# Shaping a minibinder for CheD

The target is CheD, a probable bacterial chemoreceptor glutamine deamidase. Its site in this work was made mostly of loops, with short pieces of helix and strand, and the binder was a 74-residue miniprotein. All structures and outcomes here are model predictions, not laboratory measurements.

Target sequence: MKKISVGIADLRIAQSPNVLISYGLGSCVGVALHDPFEKIGGLAHVMLPTASGIRTGDPLKYADSAIEMIVVRMVDAGCARGALLAKMAGGADMFLCSASDVRPKIGERNVEAVRAKLKELRIPLVAEDVGGNYGRTVELETATGVFTVRSVRLGSKRL

Starting binder: MEKLYRKMAKHLSGQDAKDFRVLFDKYANGDKMSKGQARLFIALLKKVARKTDDPEVAVGFHEAHRVTTDKFLN

Structure prediction before any mutation:
């Protein structure tokens, strides 16, 4: 069993019995996908909501591109497209920003973009731990699909 | 459960469909399965999972796989 770290604007897939871990989820969102038949998991560390209409940067920092790529890689690794389930965590508001209180904050925008992309791809989002104002660390156990969310404030929660 | 069965079963034919009817009924009723029956049920669930993208069926796969594995293979 190895713990495989997933950095900001990156994604990794792994198979049982390995564990995917991502640290430092503030306004970023950790998106986990799992195939219980193949025991293959994927974890993406998403920074920004969508690449659509944006002409800059690494596509893996965006929710829509990262989710699309993680699905492609998992299917290429042998996963059954119709067996994938998703979980997510993060999307916190780490800063007080009063420039426009009517506009969604970046954490909320990230969460919404993940929901929209998963719905577009017809992948059920079955658990989440989002929002708040604190950082999170996440772990995906590829053997089980359990998605553990840790924070200093709230301790450990299994999704 | 019969709705979920029909959504899954339409992707199977021949002997696979016959086996799936029996094994899905055992799953739905909580009846016992041998280890061989449990493995066959999971194999049939995998065949269905490769032929559909229905989100309700995807959730059903995870639950059926988890229950069958926990009860009869662990």
């Amino acid at each position: 069993m190895k713990k495989i770290s997933v950095g900001i604007a990156d994604l990794r897939i792994a198979q049982s019995p390995n564990v995917l871990i991502s640290y430092g989820l503030g306004s970023c969102v950790g998106v986990a996908l799992h195939d219980p038949f193949e025991k293959i998991g994927g974890l993406a560390h998403v920074m920004l909501p969508t690449a659509s209409g944006i002409r800059t940067g690494d596509p893996l920092k965006y929710a829509d591109s990262a989710i699309e790529m993680i699905v492609v890689r998992m299917v290429d690794a042998g996963c059954a497209r119709g067996a994938l389930l998703a979980k997510m965590a993060g999307g916190a508001d780490m800063f007080l920003c009063s420039a426009s209180d009517v506009r969604p904050k970046i954490g909320e925008r990230n969460v919404e973009a993940v929901r929209a992309k998963l719905k577009e791809l017809r992948i059920p989002l079955v658990a989440e731990d989002v929002g708040g104002n604190y950082g999170r660390t996440v772990e995906l156990e590829t053997a089980t699909g359990v998605f553990t969310v840790r924070s200093v404030r709230l301790g450990s929660k299994r999704l | 459960m019969e709705k979920l069965y029909r959504k899954m079963a339409k992707h199977l034919s021949g002997q696979d469909a016959k086996d799936f009817r029996v094994l899905f009924d055992k799953y739905a009723n909580g009846d016992k399965m041998s280890k061989g029956q449990a493995r066959l049920f999971i194999a049939l669930l995998k065949k269905v999972a490769r032929k559909t993208d229905d989100p309700e069926v995807a959730v059903g796969f995870h639950e059926a796989h988890r229950v069958t594995t926990d009860k009869f293979l662990n």

The binder began with two helices against CheD. On helix 3, I42, L45, K46 and A49 gathered around the target's F37, while K46 and R50 formed salt bridges with the target's E38. In the following loop, D53 paired with the target's R122. On helix 4, P55, A58 and V59 covered the target's P124, and F61, H62 and H65 lay across the target's P36, F37 and the stretch from G82 to L85.

Each mutant was made from the best design so far, called the template, and compared with it.

## Helix 4 and the surface from P36 to P124

The D53L/P55K/H62R mutant had lower predicted affinity than the template. Binder D53 had formed a salt bridge with the target's R122, P55 had rested on R122 and P124, and H62 had hydrogen-bonded to the A83 backbone. The mutant could not be placed reliably on CheD, so any explanation is an inference, but trading an acid for leucine and adding a lysine beside R122 may have turned attraction into repulsion.

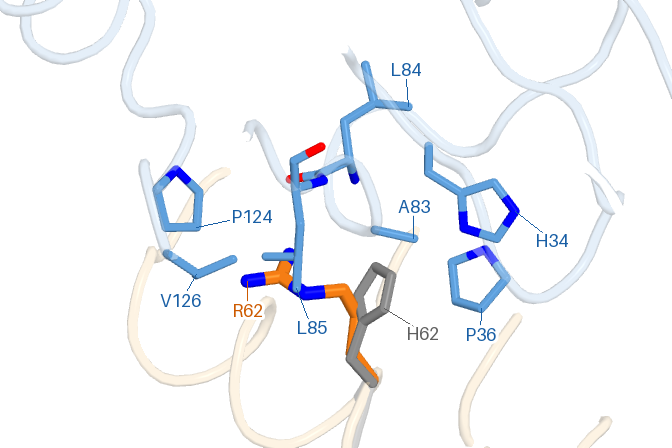
H62R laid onto the template's pose near target P36, A83 and L85, with the old side chain gray, the new one orange and target residues blue, as in all the close-ups. Throughout, dashed lines are the polar contacts of just the one model drawn; some don't hold up in repeat predictions, and the text doesn't count them.

Predicted affinity following I42V/F61Y turned out lower. Both original residues had touched the target's F37, and F61 also lay against G82 and A83. No dependable pose emerged. Valine has less reach than isoleucine, and tyrosine's hydroxyl may have lacked room or a partner.

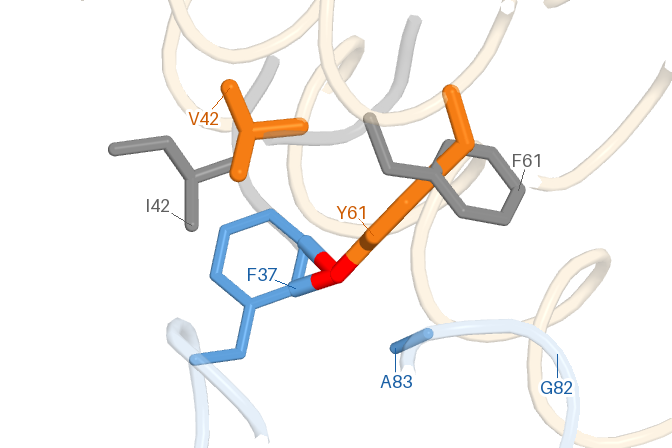
F61Y and I42V with target F37, G82 and A83.

When P55A/A58L was introduced into the template, predicted binding weakened. Binder P55 and A58 had shared the target's P124, and the mutant's position was uncertain. Proline suits the first turn of a helix and offers a compact nonpolar ring, so its loss could have mattered, as could crowding by leucine.

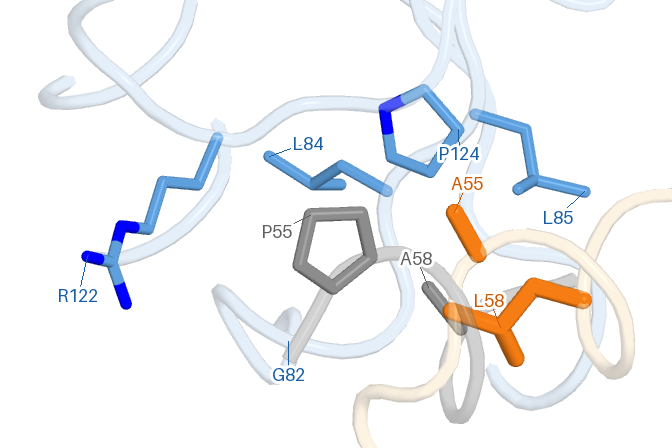
A58L and P55A near target L85, R122 and P124.

The P55Q/H62F changes reduced computed affinity and left no convincing complex. Binder H62 had combined packing on the target's P36 and L85 with its hydrogen bond to A83. Phenylalanine keeps a flat ring but cannot make that bond with its side chain, while glutamine removed the proline from beside the target's P124.

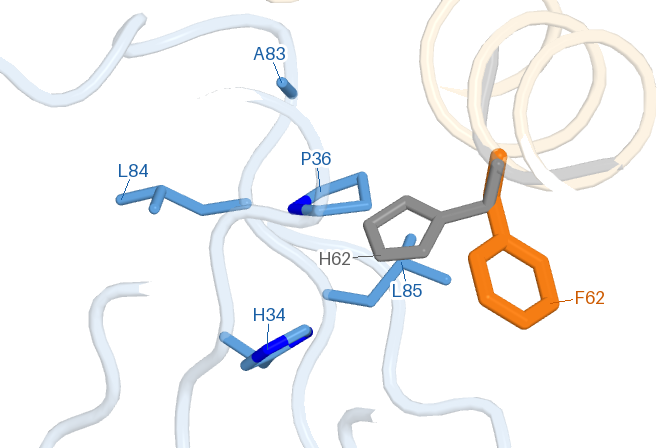
H62F laid onto the template's pose among target H34, P36, A83 and L85.

With D54E/P55F/H62T built in, the binder was predicted to be a looser partner. Binder D54 had only grazed the target's R122, which makes the other changes likelier causes, though no clear pose was available to confirm this. Phenylalanine is much bulkier than proline, and threonine was probably too short to span the target's P36, A83 and L85.

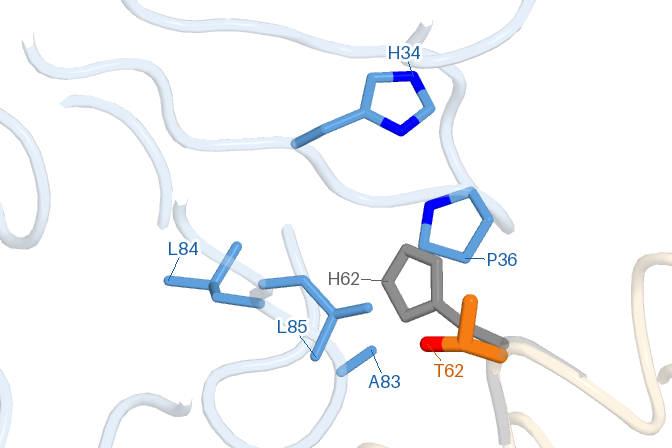
H62T laid onto the template's pose near target P36, A83 and L85.

For R50T/P55L/A58R, modelled affinity fell relative to the template. Binder R50 had reached the target's E38, G78 and A80, and P55 and A58 had sat on P124. The binding mode became unclear. Threonine lacks arginine's reach and charge, and two larger side chains may have held helix 4 away from the target.

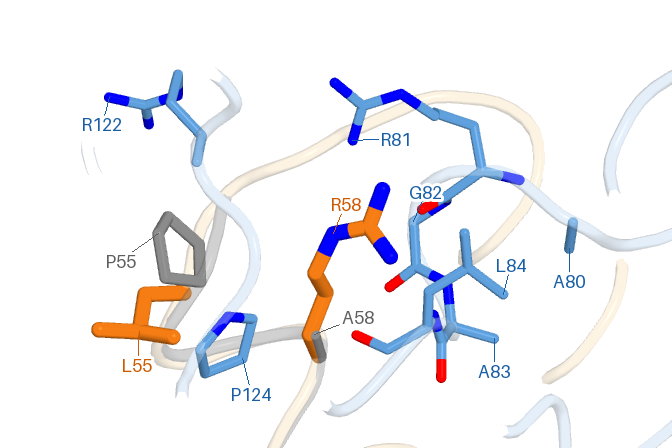
A58R and P55L laid onto the template's pose near target G82, R122 and P124.

Predicted affinity after K46R/P55E/V59I was lower, with no settled placement. The changes at 46 and 59 were conservative, keeping a positive charge for the target's E38 and a branched hydrocarbon for P124. Glutamate at 55 might have paired with the target's R122, but any such benefit evidently did not offset the costs.

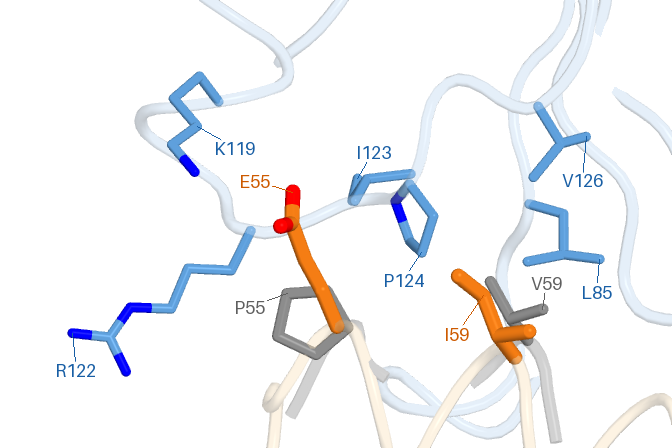
P55E and V59I near target L85, R122 and P124.

## Helix 3 and the connecting loop

Introducing K46W/T52H weakened predicted binding. Binder K46 had done two jobs, lying against the target's F37 and pairing its charged tip with E38, whereas T52 had only brushed G82. The new contacts could not be established, but tryptophan cannot form the salt bridge, and both replacements need more room.

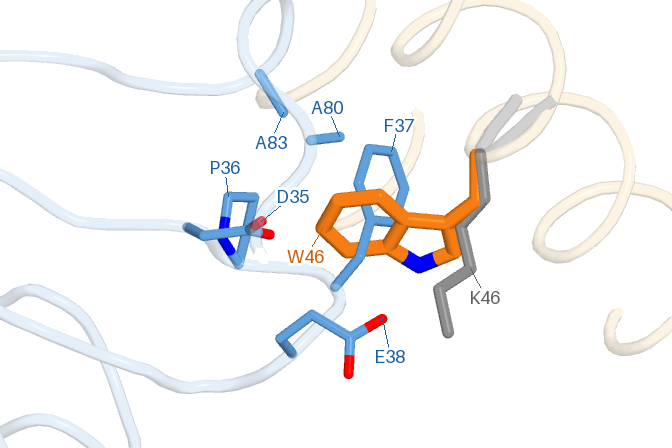
K46W laid onto the template's pose beside target F37 and E38.

The D54N/P55K changes lowered expected affinity. Binder D54 had been at the fringe of the target's R122, with P55 directly against it, and the mutant found no well-defined position. Removing a negative charge and adding a positive one plausibly made this region less welcoming to arginine, besides costing it the proline.

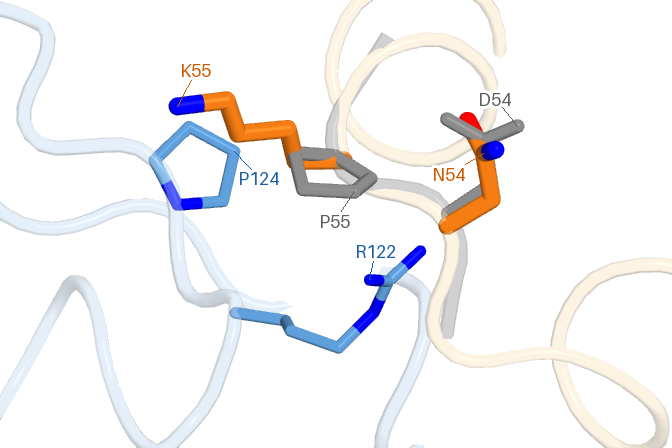
P55K and D54N beside target R122 and P124.

Given L45K/A49W, the binder was modelled as a weaker partner for CheD. Binder L45 and A49 had both touched the target's F37, and A49 sat close enough to G82 for their backbones to hydrogen-bond. No trustworthy pose resulted. So close an approach probably left little space for tryptophan, and lysine put a charge into a nonpolar contact.

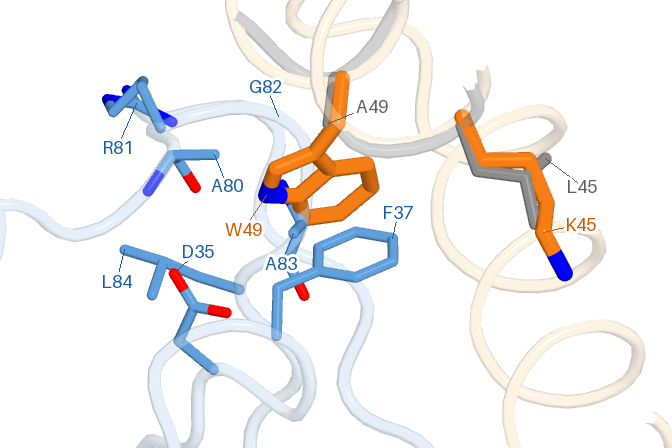
A49W and L45K laid onto the template's pose near target F37, G82 and A83.

The I42G/D53S/P55A mutant showed decreased predicted affinity. The original side chains had met the target's F37, R122 and P124, and all were shortened at once. With the complex unresolved, the simplest reading is lost packing and a lost salt bridge, although glycine may also have loosened helix 3.

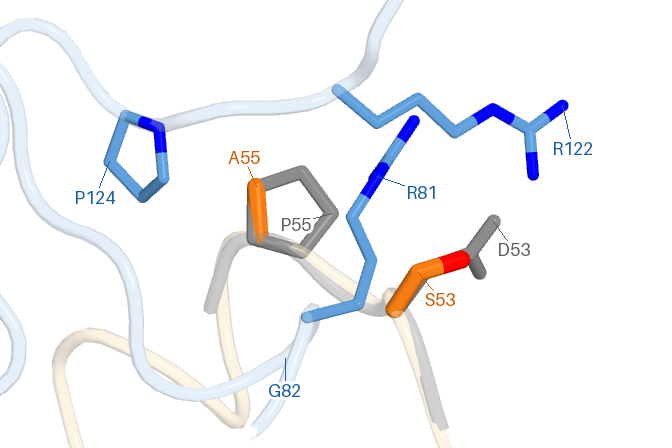
D53S and P55A near target R122 and P124.

Computed affinity following K46L/D53W came out lower. Binder K46 and D53 had paired with the target's E38 and R122, respectively, and the mutant had no reliable fit. Both new residues offer hydrophobic surface, but it apparently could not stand in for complementary charge.

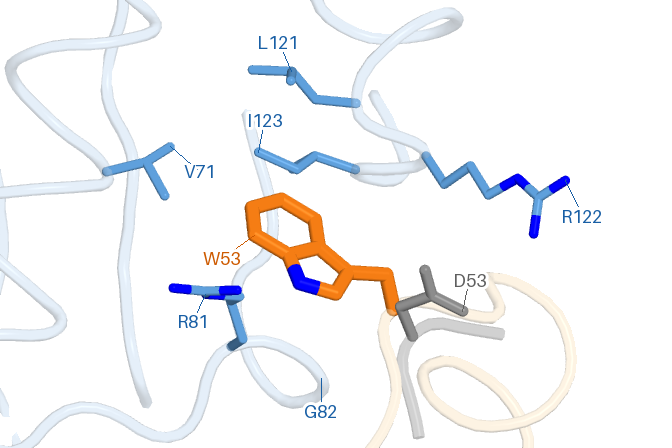
D53W near target R81, G82 and R122.

When I42S/L45E/D54N was introduced, predicted binding was weakened and the pose became doubtful. Binder I42 and L45 had supplied nonpolar cover for the target's F37, while D54 contributed little contact. Serine and glutamate prefer water, so they probably left that ring poorly covered.

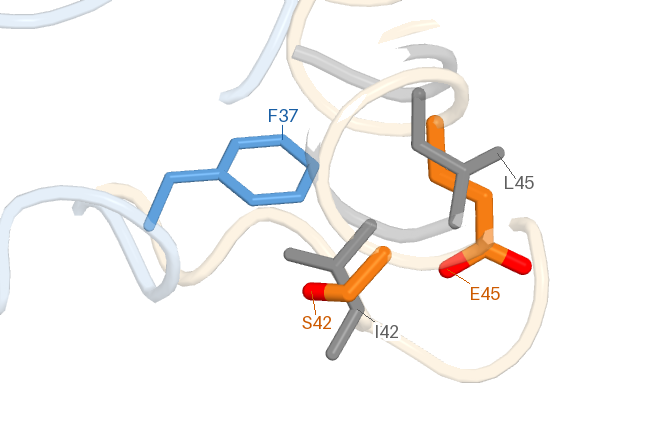
I42S and L45E laid onto the template's pose beside target F37.

The T52S/H62M changes reduced modelled affinity, again without a credible pose. Binder T52 had been marginal to the target's G82, so suspicion falls mainly on position 62. Methionine could pack on the target's P36 and L85 but cannot donate a side-chain hydrogen bond to A83. Arginine and threonine, tried earlier, can donate one, so histidine's shape may matter as well.

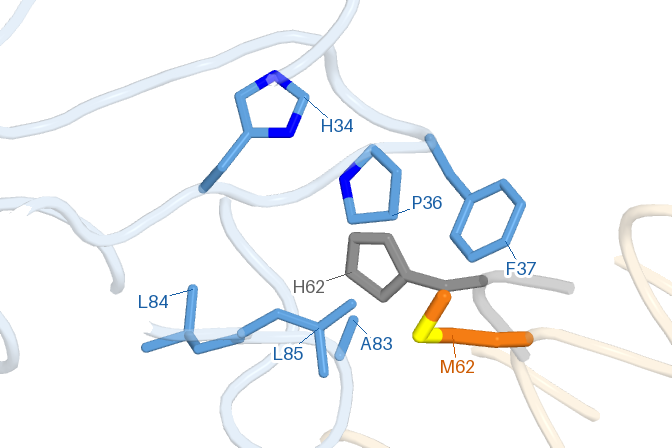
H62M among target P36, A83 and L85.

## Around the target's F37 and E38

With R50Q, the binder was predicted to be a tighter partner, and this mutant became the template. Glutamine kept contact with the target's A80 but gave up the salt bridge to E38 and the hydrogen bond to the G78 backbone. Elsewhere, binder T52 gained a backbone hydrogen bond with the target's G82, and V59 left P124. A small resettling of the binder may have helped, but these contacts do not fully explain the gain.

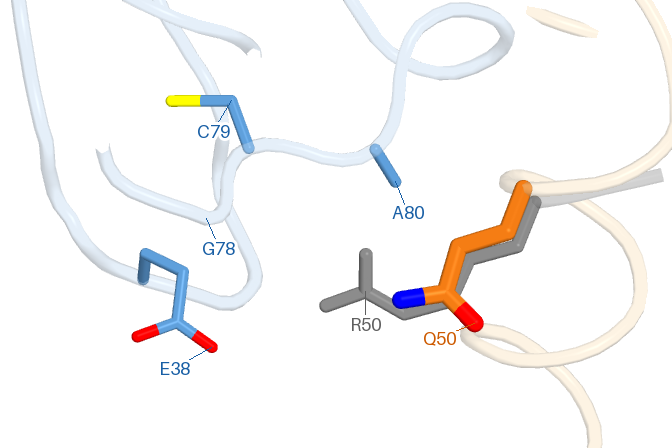
R50Q with target E38, G78, C79 and A80.

For I42Y/P55S/V59S, predicted affinity dropped far below the template's. Binder I42 had touched the target's F37, P55 had covered R122 and P124, and V59 had by then come to rest on L85. The mutant could not be located with any certainty. The serines probably stripped nonpolar surface from helix 4, and tyrosine may have been too large at 42.

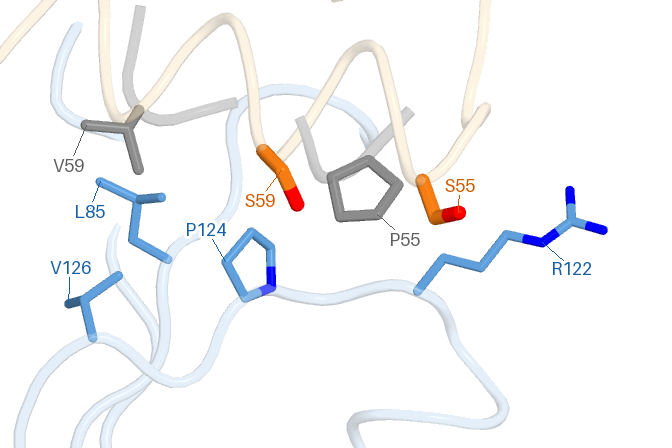
P55S and V59S near target L85, R122 and P124.

Predicted affinity following F61L/A64M was higher, and both changes were carried forward. Binder L61 still touched the target's F37 but no longer G82 or A83, and position 64 made no lasting target contact before or after. Binder A49 gained packing on the target's F37 and A83, T52 exchanged its hydrogen bond to G82 for packing, and Q50 drew back from A80. The smaller leucine may have let helix 3 settle closer, although methionine could have helped through the binder's own fold.

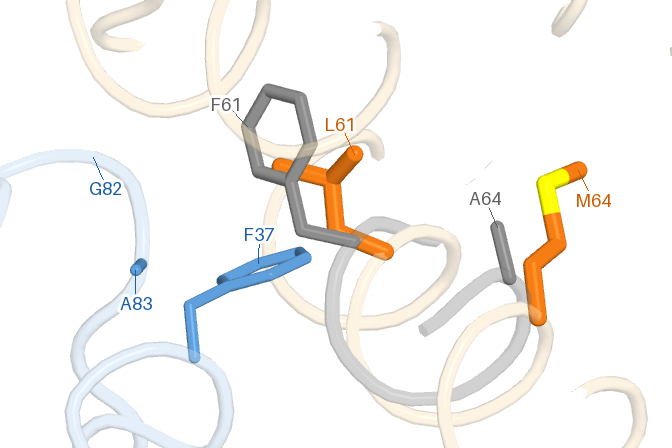
F61L and A64M with target F37, G82 and A83.

When K46M/P55F was introduced, predicted binding was greatly weakened, and no firm pose remained. Methionine resembles the stem of binder K46, which lay on the target's F37, but lacks its charge. With glutamine at 50, this removed the remaining salt bridge to the target's E38, while phenylalanine may have fitted R122 and P124 less neatly than proline.

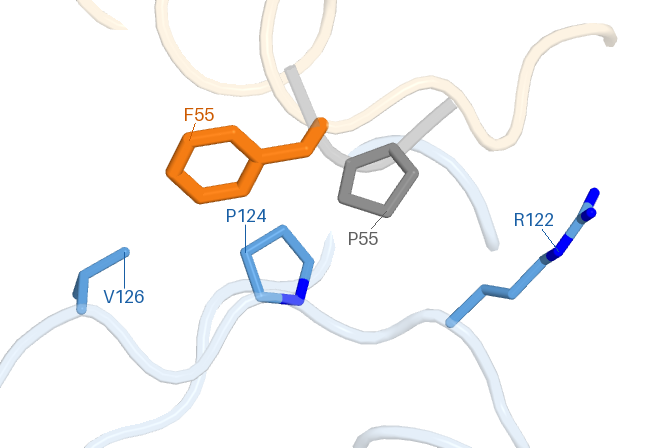
P55F beside target R122, P124 and V126.

The I42L/Q50R/R66K changes enhanced predicted affinity and were kept. Where Q50 had only skimmed the target's A80, the restored arginine again bonded to E38 and the G78 backbone. Binder L42 made less contact with the target's F37 than isoleucine had, position 66 had no steady partner, and H65 gained a hydrogen bond to the target's P36 backbone. The new polar bonds are a plausible cause, but arginine had earlier lost to glutamine, so its value may depend on the surrounding changes.

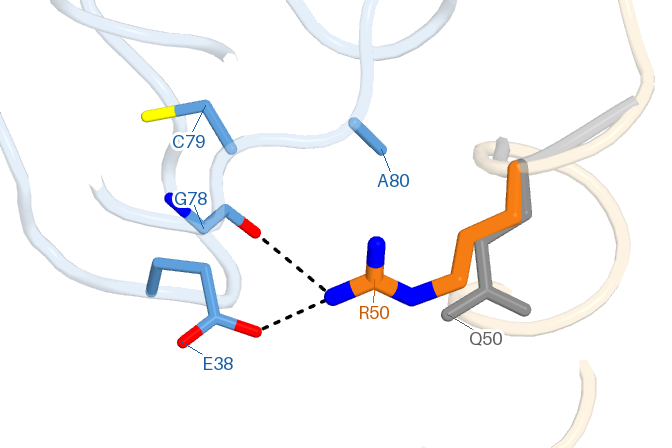
Q50R with target E38, G78, C79 and A80.

## The interface as a whole

That last mutant was the best overall, with a confidently modelled interface and predicted binding far better than the start's. Its net changes were I42L/F61L/A64M/R66K.

Final binder: MEKLYRKMAKHLSGQDAKDFRVLFDKYANGDKMSKGQARLFLALLKKVARKTDDPEVAVGLHEMHKVTTDKFLN

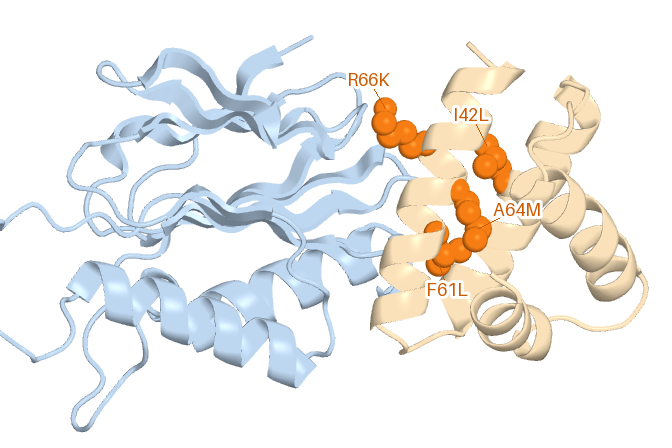
The final complex, with the target pale blue, the binder pale orange and side chains that differ from the start as orange spheres.

The predictions favor a nonpolar cradle for the target's F37, built from binder L45, a small A49 and the stem of K46, with leucines at 61 and, more peripherally, 42. They favor lysine at 46 for the target's E38 and aspartate at 53, whose final contact was a hydrogen bond involving the backbone with the target's R122. Position 50 suited glutamine in one setting and arginine in another.

On helix 4, they favor compact P55, A58 and V59 over the target's P124, and histidines at 62 and 65 that both pack and hydrogen-bond to the target's backbone at A83 and P36. Every mutant that replaced P55, H62, K46 or D53 fared worse, although each carried other changes, so none of these residues was shown to be essential alone. The predictions argue against bulk at 49 and 58, charge at 45, very small residues at 42, and exchanging the charged residues at 46 and 53 for hydrophobic ones.